Researcher: The target is a helix-turn-helix transcriptional regulator from Pseudomonas: MKNNQCKAARALLGWSQTDLARESKASQRTIKNFEAGRVEPRQLTLLALIGAFERQGVVMLASGGVDFAAGRVEEGGEL

The starting binder is an antibody Fv: VH: EVQLVESGGGLVKPGGSLKLSCAASGFTFSSYWMSWVRQSPEKRLEWVATIRYDGSDTYYPDSVKGRFTISRDNAKNTLYLQMSSLRSDDTAIYYCTRGRRGGFEIFYWGQGTILTVSS VL: DIVVTQSPKFMSTSAGDRVSITCKARQDIIILLNWYQQKPGQSPKLLIYRASKRHTGVPDRFTGSGSGTDFTLTISSVQSEDVADYFCQQFFEGTLTFGAGTKLELK

Modelled complex:
């Protein structure tokens, strides 16, 4: 997961960096620095961030974007 | 089809308490963040509360923080709003709402239940 | 709170006219703005999500546009069933605020 993907996924959900910190158990400082491109988080932290997004149906695309996963959005949720 | 049916509204005196319920059907309730939004007699819409899909986190604007408590029972597919220290400016139609999945986006609105706070 | 200023407050128009409703956010909210329609005696319904995407079943005459701070809902040819209140709503970074609404009437 790239730093811009993290920022985009968080935006799709309407989350603040504090909301993502709560959902992932990662520190807000780590998220802030990652999204700014200042640090690369440890692999375990990246997996925690990805897990927070995937629990809400948001996935990282190989193309470098983000989207709602196919079949994870019920009625009225077009991607 | 997504259905959200609110109940429990009524007439309450200032300082009183009331608990609203919202029965949800047509979707996997335990997978979705849920919210309450109210509409004043002047038709202004105001966000009131949001709850995470498992109930572990709750969110409120300052106008109701400390007076209102959102909760959910995923076994019963029911959302709740416990209101206390009610004021006349809490008079509104209260809507149960569902997002796309997680987060704060609103996709579906219930039918609403009316709360009147009057002496 | 991110104030969203909606205008006009009232609009009286003729069937077949093109009308536009605007919402201005006080800060950049990207595209995180939805539009709702509320017909008399009904609850709100989603029209447009994420600035420009029509919700399922919404007629093509409804178009959302804009990004950043300035957003527009356009009805290209107003029908009698479009008499309603219209609201915009932002959901940027854990906050939710609504525009004050626009009442659309036919002459």
């Amino acid at each position: 997961m790239k730093n811009n993907q993290c920022k985009a996924a968080r935006a799709l959900l309407g989350w603040s960096q504090t909301d993502l910190a709560r959902e992932s158990k990662a520190s807000q400082r780590t998220i802030k620095n990652f999204e700014a491109g200042r640090v690369e988080p440890r692999q375990l932290t990246l997996l925690a961030l990805i897990g927070a997004f995937e629990r809400q149906g948001v996935v990282m695309l190989a193309s470098g974007g983000v989207d709602f996963a196919a079949g994870r959005v019920e009625e009225g949720g077009e991607l | 089809e997504v259905q959200l049916v609110e109940s429990g509204g009524g007439l309450v005196k200032p300082g009183g308490s009331l608990k609203l319920s919202c029965a949800a059907s047509g979707f996997t309730f335990s997978s979705y963040w849920m919210s309450w939004v109210r509409q004043s007699p002047e038709k202004r819409l105001e966000w009131v509360a949001t709850i995470r899909y498992d109930g572990s986190d709750t969110y409120y604007p300052d106008s109701v923080k400390g007076r209102f408590t959102i909760s959910r029972d995923n076994a019963k597919n029911t959302l709740y709003l416990q209101m206390s220290s009610l004021r006349s400016d809490d008079t509104a139609i209260y809507y149960c709402t569902r997002g796309r999945r997680g987060g704060f986006e609103i996709f579906y609105w219930g039918q609403g239940t009316i709360l009147t706070v009057s002496s | 709170d991110i104030v969203v200023t909606q205008s006009p407050k009232f609009m009286s128009t003729s069937a077949g006219d093109r009308v536009s409703i605007t919402c201005k956010a006080r800060q950049d909210i990207i595209i995180l703005l939805n539009w709702y329609q509320q017909k008399p005696g009904q609850s709100p319904k989603l029209l447009i999500y994420r600035a420009s995407k029509r919700h399922t079943g919404v007629p093509d005459r409804f178009t959302g546009s804009g990004s950043g701070t300035d957003f527009t809902l356009t009805i290209s040819s107003v029908q009698s069933e479009d008499v309603a209140d219209y609201f915009c709503q932002q959901f940027f970074e854990g906050t939710l605020t609504f525009g004050a609404g626009t009442k659309l009437e036919l002459k």

How does it sit?

Modeller: All structures and binding changes here are computed, not measured. H: and L: mark the heavy and light chains, numbered sequentially; unprefixed residues are the target's.

The antibody grips the turn around G14 and W15. H:F104 makes a backbone hydrogen bond with L13, as L:E93 and L:G94 do with G14, while H:F104 and H:W33 lie against W15. Salt bridges join L:E93 to R10, H:D57 to R22 and H:R52 to E23. This design is our first template.

Researcher: What verdict would you give H:F107->L + L:T56->D for binding the target?

Modeller: Unfavourable; predicted binding goes down. Neither original residue has a steady target contact, and the mutant cannot be placed reliably, so the contacts offer no explanation.

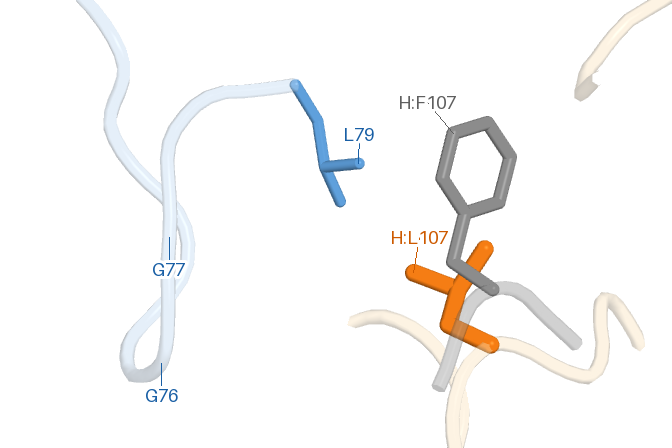
H:F107->L near target G76, G77 and L79, with the old side chain gray, the new one orange and target residues blue. Here and below, any dashes link polar atoms that lie close in one sampled model; a bond that most other predictions lack is treated as absent in the text.

Researcher: Is L:L32->S + L:T56->R likely to strengthen binding?

Modeller: Yes, the model expects so. L:L32 only rests against A11, whereas serine hydrogen-bonds to its backbone, so a small polar group may suit this spot. L:R56 brushes G76, and L:I30 gains contact with K7 and A11. Either substitution could be responsible, and both enter the template.

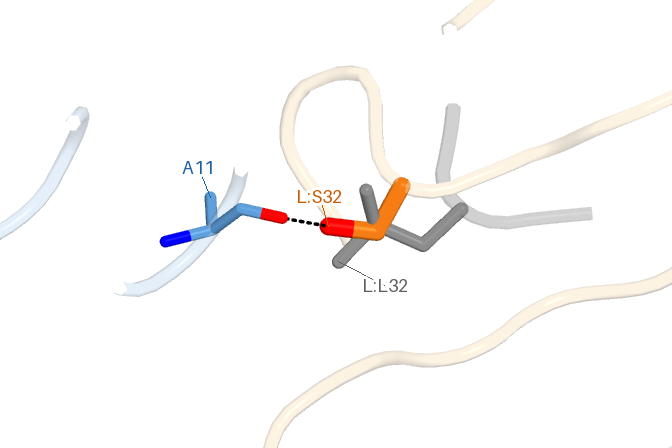
L:L32->S beside target A11.

Researcher: Could you give me your verdict on L:R56->K + L:F92->Y: a help, a hindrance, or neither?

Modeller: Neither, really, as predicted. Lysine loses the faint touch on G76, while tyrosine settles against A11, which phenylalanine only grazes. H:R100 also meets E74. These changes may be minor or may cancel, and the template stays.

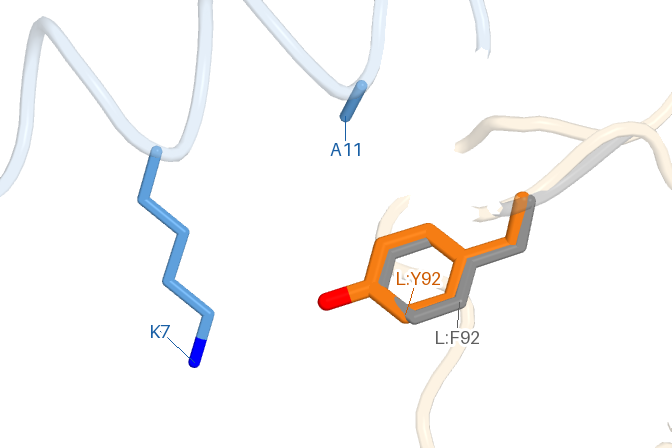
L:F92->Y beside target K7 and A11.

Researcher: What is your verdict on L:R50->K?

Modeller: Very favourable; predicted binding rises sharply. Arginine lies against L12 and F68 and forms a salt bridge with D67. Lysine gives up F68, keeps the others and adds a hydrogen bond to the V66 backbone. Its compact charged tip probably fits this strand better. Elsewhere, H:E105 reaches F68 and H:F107 reaches E74. L:K50 joins the template.

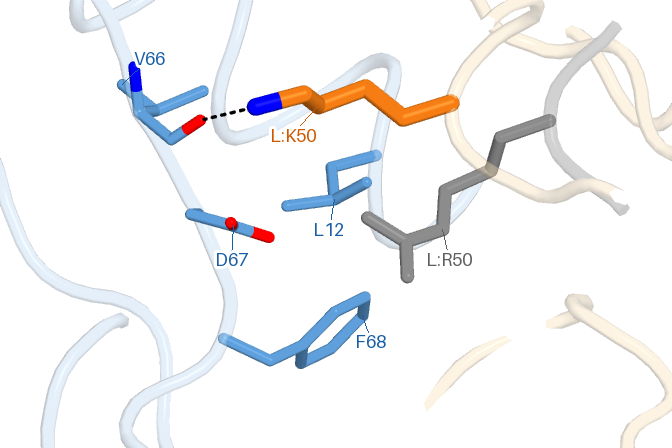
L:R50->K among target L12, V66, D67 and F68.

Researcher: Is H:R101->K + L:E93->Q likely to strengthen binding?

Modeller: No, it probably weakens it greatly, and no dependable pose emerges. In the template, H:R101 leans on Q56, while L:E93 pairs with R10, bonds to the G14 backbone and touches S16. Neutral glutamine cannot keep that salt bridge, a plausible cost, though the lysine may contribute.

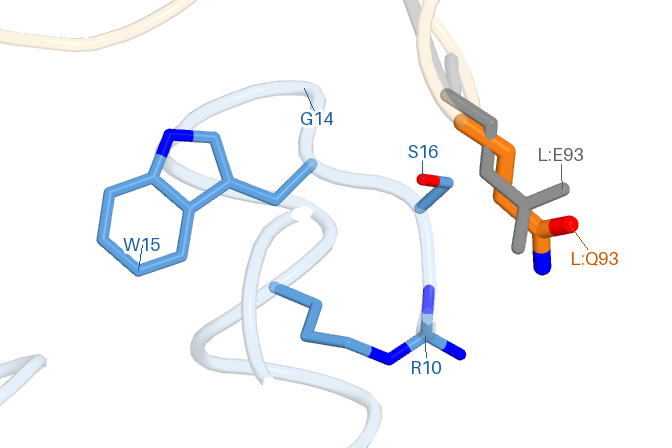
L:E93->Q near target R10, G14, W15 and S16.

Researcher: Would H:Y32->K + L:Y49->L help, hinder, or neither?

Modeller: A major predicted hindrance, leaving the placement uncertain. H:Y32 has no steady contact in this template, but the framework residue L:Y49 hydrogen-bonds to D67 and lies against F68. Leucine has neither hydroxyl nor ring, which may matter, although the two effects cannot be separated.

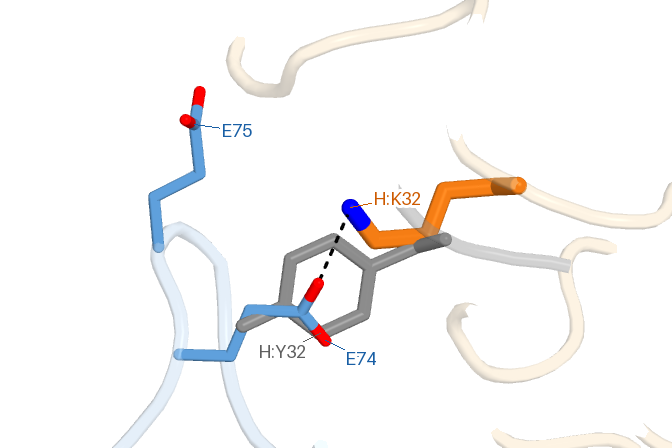
H:Y32->K near target E74 and E75.

Researcher: How do you judge H:G102->S + H:Y108->H?

Modeller: Very unfavourable; expected binding falls steeply, with no trustworthy pose. H:G102 bonds to Q56 through its backbone, while H:Y108 only skims E74 and G76. Serine might crowd the loop or disfavour a bend that glycine allows, but the histidine could also be responsible.

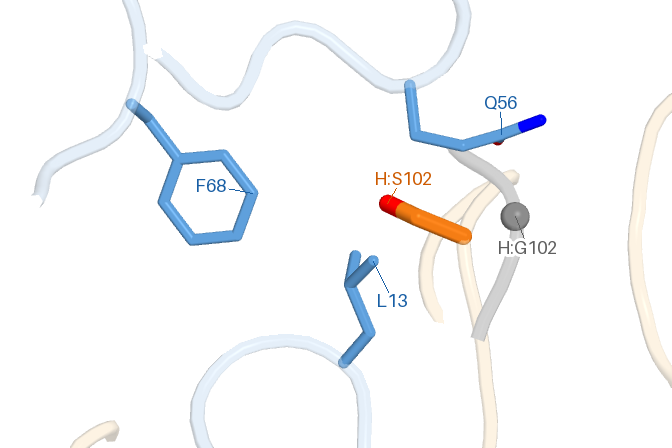
H:G102->S near target L13, Q56 and F68.

Researcher: Is L:K50->R + L:L96->P likely to strengthen binding?

Modeller: No, much weaker binding is predicted, and the pose is unresolved. The mutant removes the lysine that engages L12, V66 and D67, restoring the less favoured arginine. L:L96 makes no steady contact, but proline could additionally distort CDR-L3.

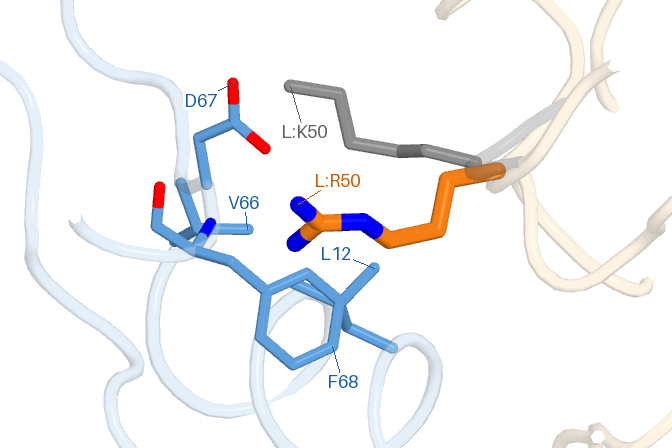
L:K50->R laid onto the template's pose, with target L12, V66, D67 and F68.

Researcher: Is H:F27->Y + H:Y53->F a help, a hindrance, or neither?

Modeller: A help, by prediction. H:Y27 rests against G76, which phenylalanine hardly reaches. Nearby H:Y32 now contacts V73 and G76 and hydrogen-bonds to the V73 backbone, although H:E105 leaves F68. Neither residue at H:53 has a steady contact here. A closer hold on the target's C-terminal region may explain the gain, but neither substitution is isolated. Both enter the template.

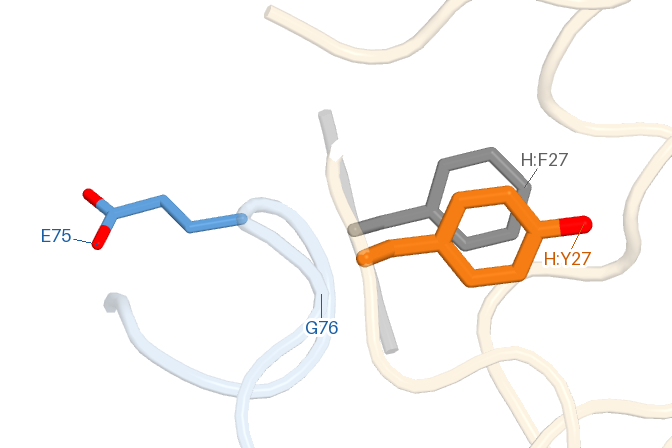
H:F27->Y beside target E75 and G76.

Researcher: What verdict would you give H:Y59->R + L:F92->M?

Modeller: Strongly unfavourable; modelled binding drops a long way. H:Y59 hydrogen-bonds to both D19 and R22. Arginine gains a salt bridge with D19 but brings positive charge close to R22, so neutral tyrosine may better suit this mixed patch. Methionine reaches K7 and A11, where L:F92 only brushes G14. The pose shifts, taking H:Y27 off G76 and H:Y32 off V73. Either substitution could drive that.

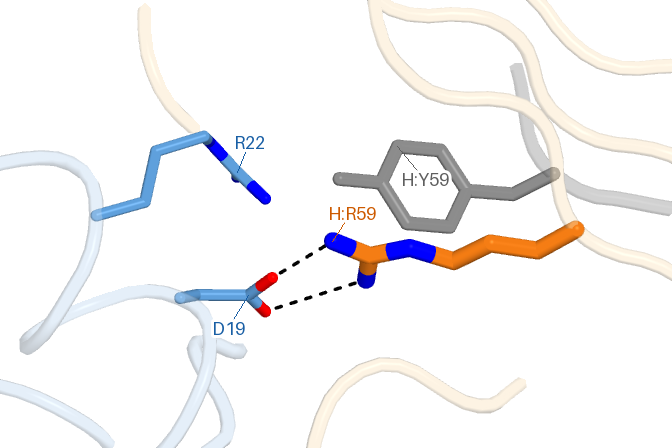
H:Y59->R beside target D19 and R22.

Researcher: Is H:R98->K likely to strengthen binding?

Modeller: No, it is predicted to weaken it. Arginine hydrogen-bonds to the backbones of V73 and E74, which lysine scarcely reaches. H:Y32 and H:R101 also stop nestling against V73. The charge is unchanged, so arginine's length and broad hydrogen-bonding tip probably matter. The template stays.

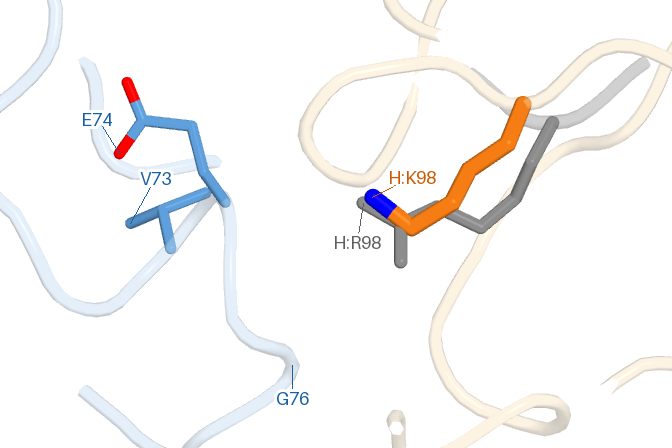
H:R98->K near target V73, E74 and G76.

Researcher: Does H:D57->Y + L:I30->V help, hinder, or neither?

Modeller: It hinders predicted binding. Tyrosine lies against R22 but loses aspartate's salt bridge to it. Valine keeps isoleucine's contact with A11 and adds K7. Elsewhere, H:R100 loses its salt bridge with E74. The added surface contact may not repay the lost charge pairs, though neither substitution is tested alone.

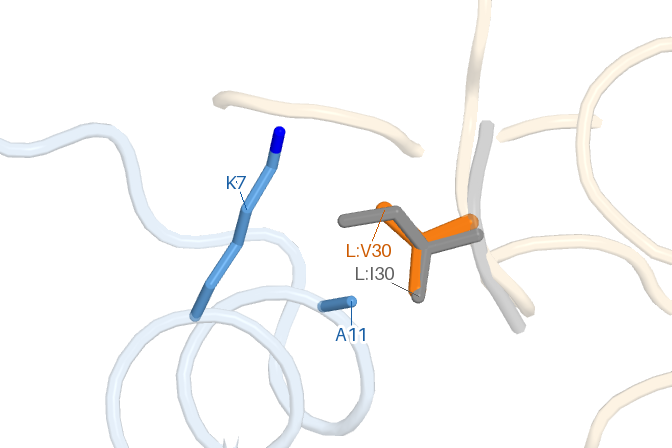
L:I30->V beside target K7 and A11.

Researcher: What is your verdict on L:E93->Y?

Modeller: Very unfavourable; predicted binding plunges, and no reliable pose remains. This isolates the glutamate that engages R10, G14 and S16. Tyrosine, like glutamine earlier, lacks its negative charge, suggesting that the R10 salt bridge anchors the loop. The ring's bulk may add to the cost.

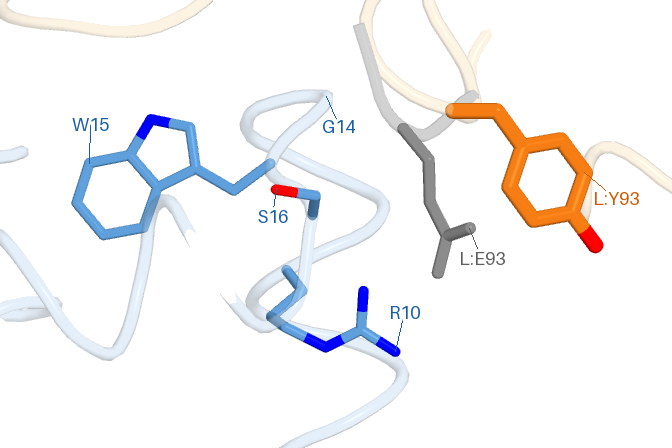
L:E93->Y near target R10, G14, W15 and S16.

Researcher: Is H:R100->H + L:E93->I likely to strengthen binding?

Modeller: No, a large loss is expected, without a convincing pose. H:R100 lies along F68 and forms a salt bridge with E74, which the shorter, mostly neutral histidine is unlikely to keep. Isoleucine again removes the charge facing R10. That might suffice, so histidine's share is unknown.

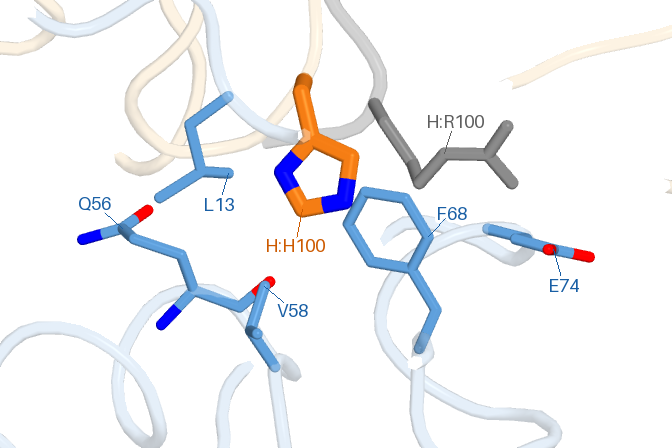
H:R100->H laid onto the template's pose, with target L13, Q56, V58, F68 and E74.

Researcher: And L:K50->R alone: a help, a hindrance, or neither?

Modeller: A large hindrance in the prediction. Arginine keeps L12 and gains contact with F68 and a salt bridge to D67, which lysine lacks in this template. But the V66 backbone bond disappears, the pose shifts, and H:Y32 leaves V73 and G76. As in the forward substitution, fit seems to count for more than charge.

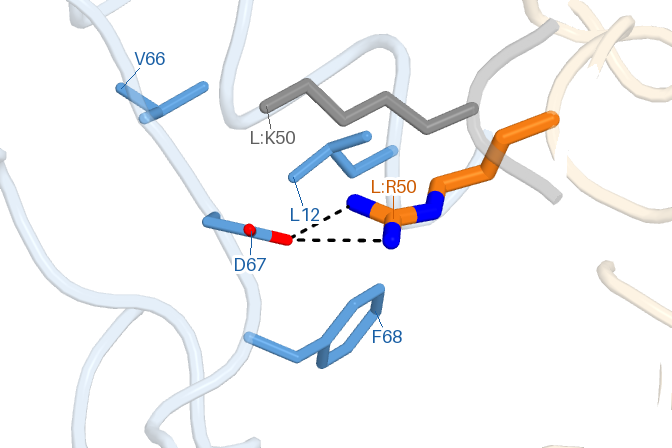
L:K50->R among target L12, V66, D67 and F68.

Researcher: What verdict would you give H:F104->Y?

Modeller: Highly unfavourable; computed binding falls sharply. Tyrosine keeps phenylalanine's backbone bond with L13 and its contacts with G14 and W15, and even adds a hydrogen bond to D19. However, H:Y32 loses V73, and H:R101 loses its bond to the R55 backbone. The local contacts don't explain the drop; accommodating the hydroxyl may disturb the wider fit.

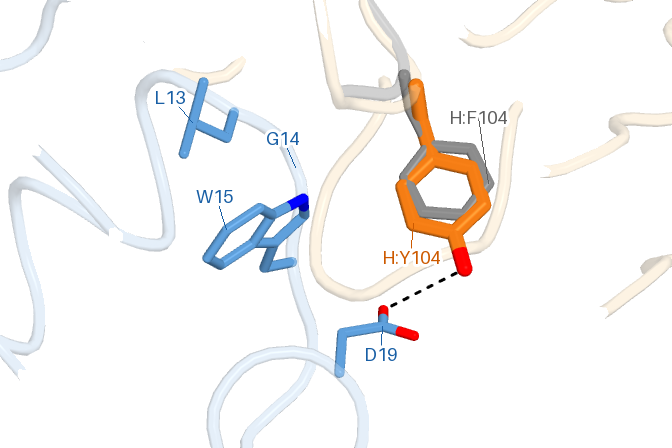
H:F104->Y among target L13, G14, W15 and D19.

Researcher: Which design comes out best overall?

Modeller: The template carrying H:F27->Y + H:Y53->F + L:L32->S + L:R50->K + L:T56->R. It is predicted to bind far better than the start, with a confidently modelled interface: VH: EVQLVESGGGLVKPGGSLKLSCAASGYTFSSYWMSWVRQSPEKRLEWVATIRFDGSDTYYPDSVKGRFTISRDNAKNTLYLQMSSLRSDDTAIYYCTRGRRGGFEIFYWGQGTILTVSS VL: DIVVTQSPKFMSTSAGDRVSITCKARQDIIISLNWYQQKPGQSPKLLIYKASKRHRGVPDRFTGSGSGTDFTLTISSVQSEDVADYFCQQFFEGTLTFGAGTKLELK

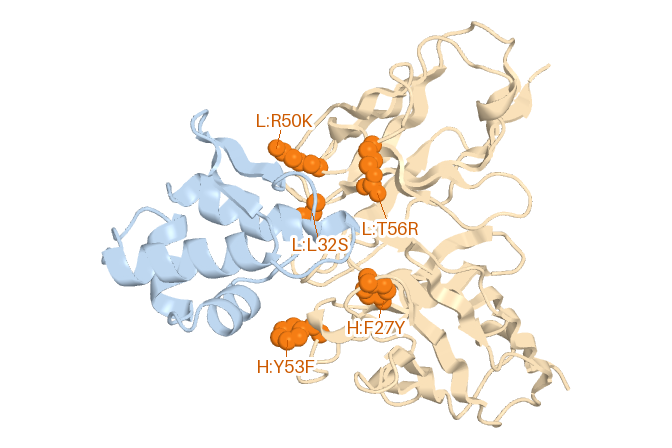
The whole final complex, with the target pale blue, the binder pale orange and side chains that differ from the start as orange spheres.

Researcher: So what does this target want from a binder?

Modeller: The predictions favour a backbone grip on L13 and G14, with phenylalanine at H:104 against W15 and glutamate at L:93 facing R10. They favour lysine at L:50 for the V66 backbone, but arginine at H:98 for the V73 and E74 backbones. Those four choices have support from single substitutions.

Paired substitutions suggest, less firmly, a small polar L:S32 beside A11, aromatic L:Y49 against F68, and H:Y27 and H:Y32 along V73 to G76. They also support keeping acidic H:D57 opposite R22, neutral H:Y59 bonding to D19 and R22, basic H:R100 at E74, and glycine at H:102 beside Q56.

Avoid removing the charge at L:93, adding a hydroxyl at H:104, or treating lysine and arginine as interchangeable. In these models, an extra hydrogen bond or salt bridge is a poor trade when the hold around V73 loosens.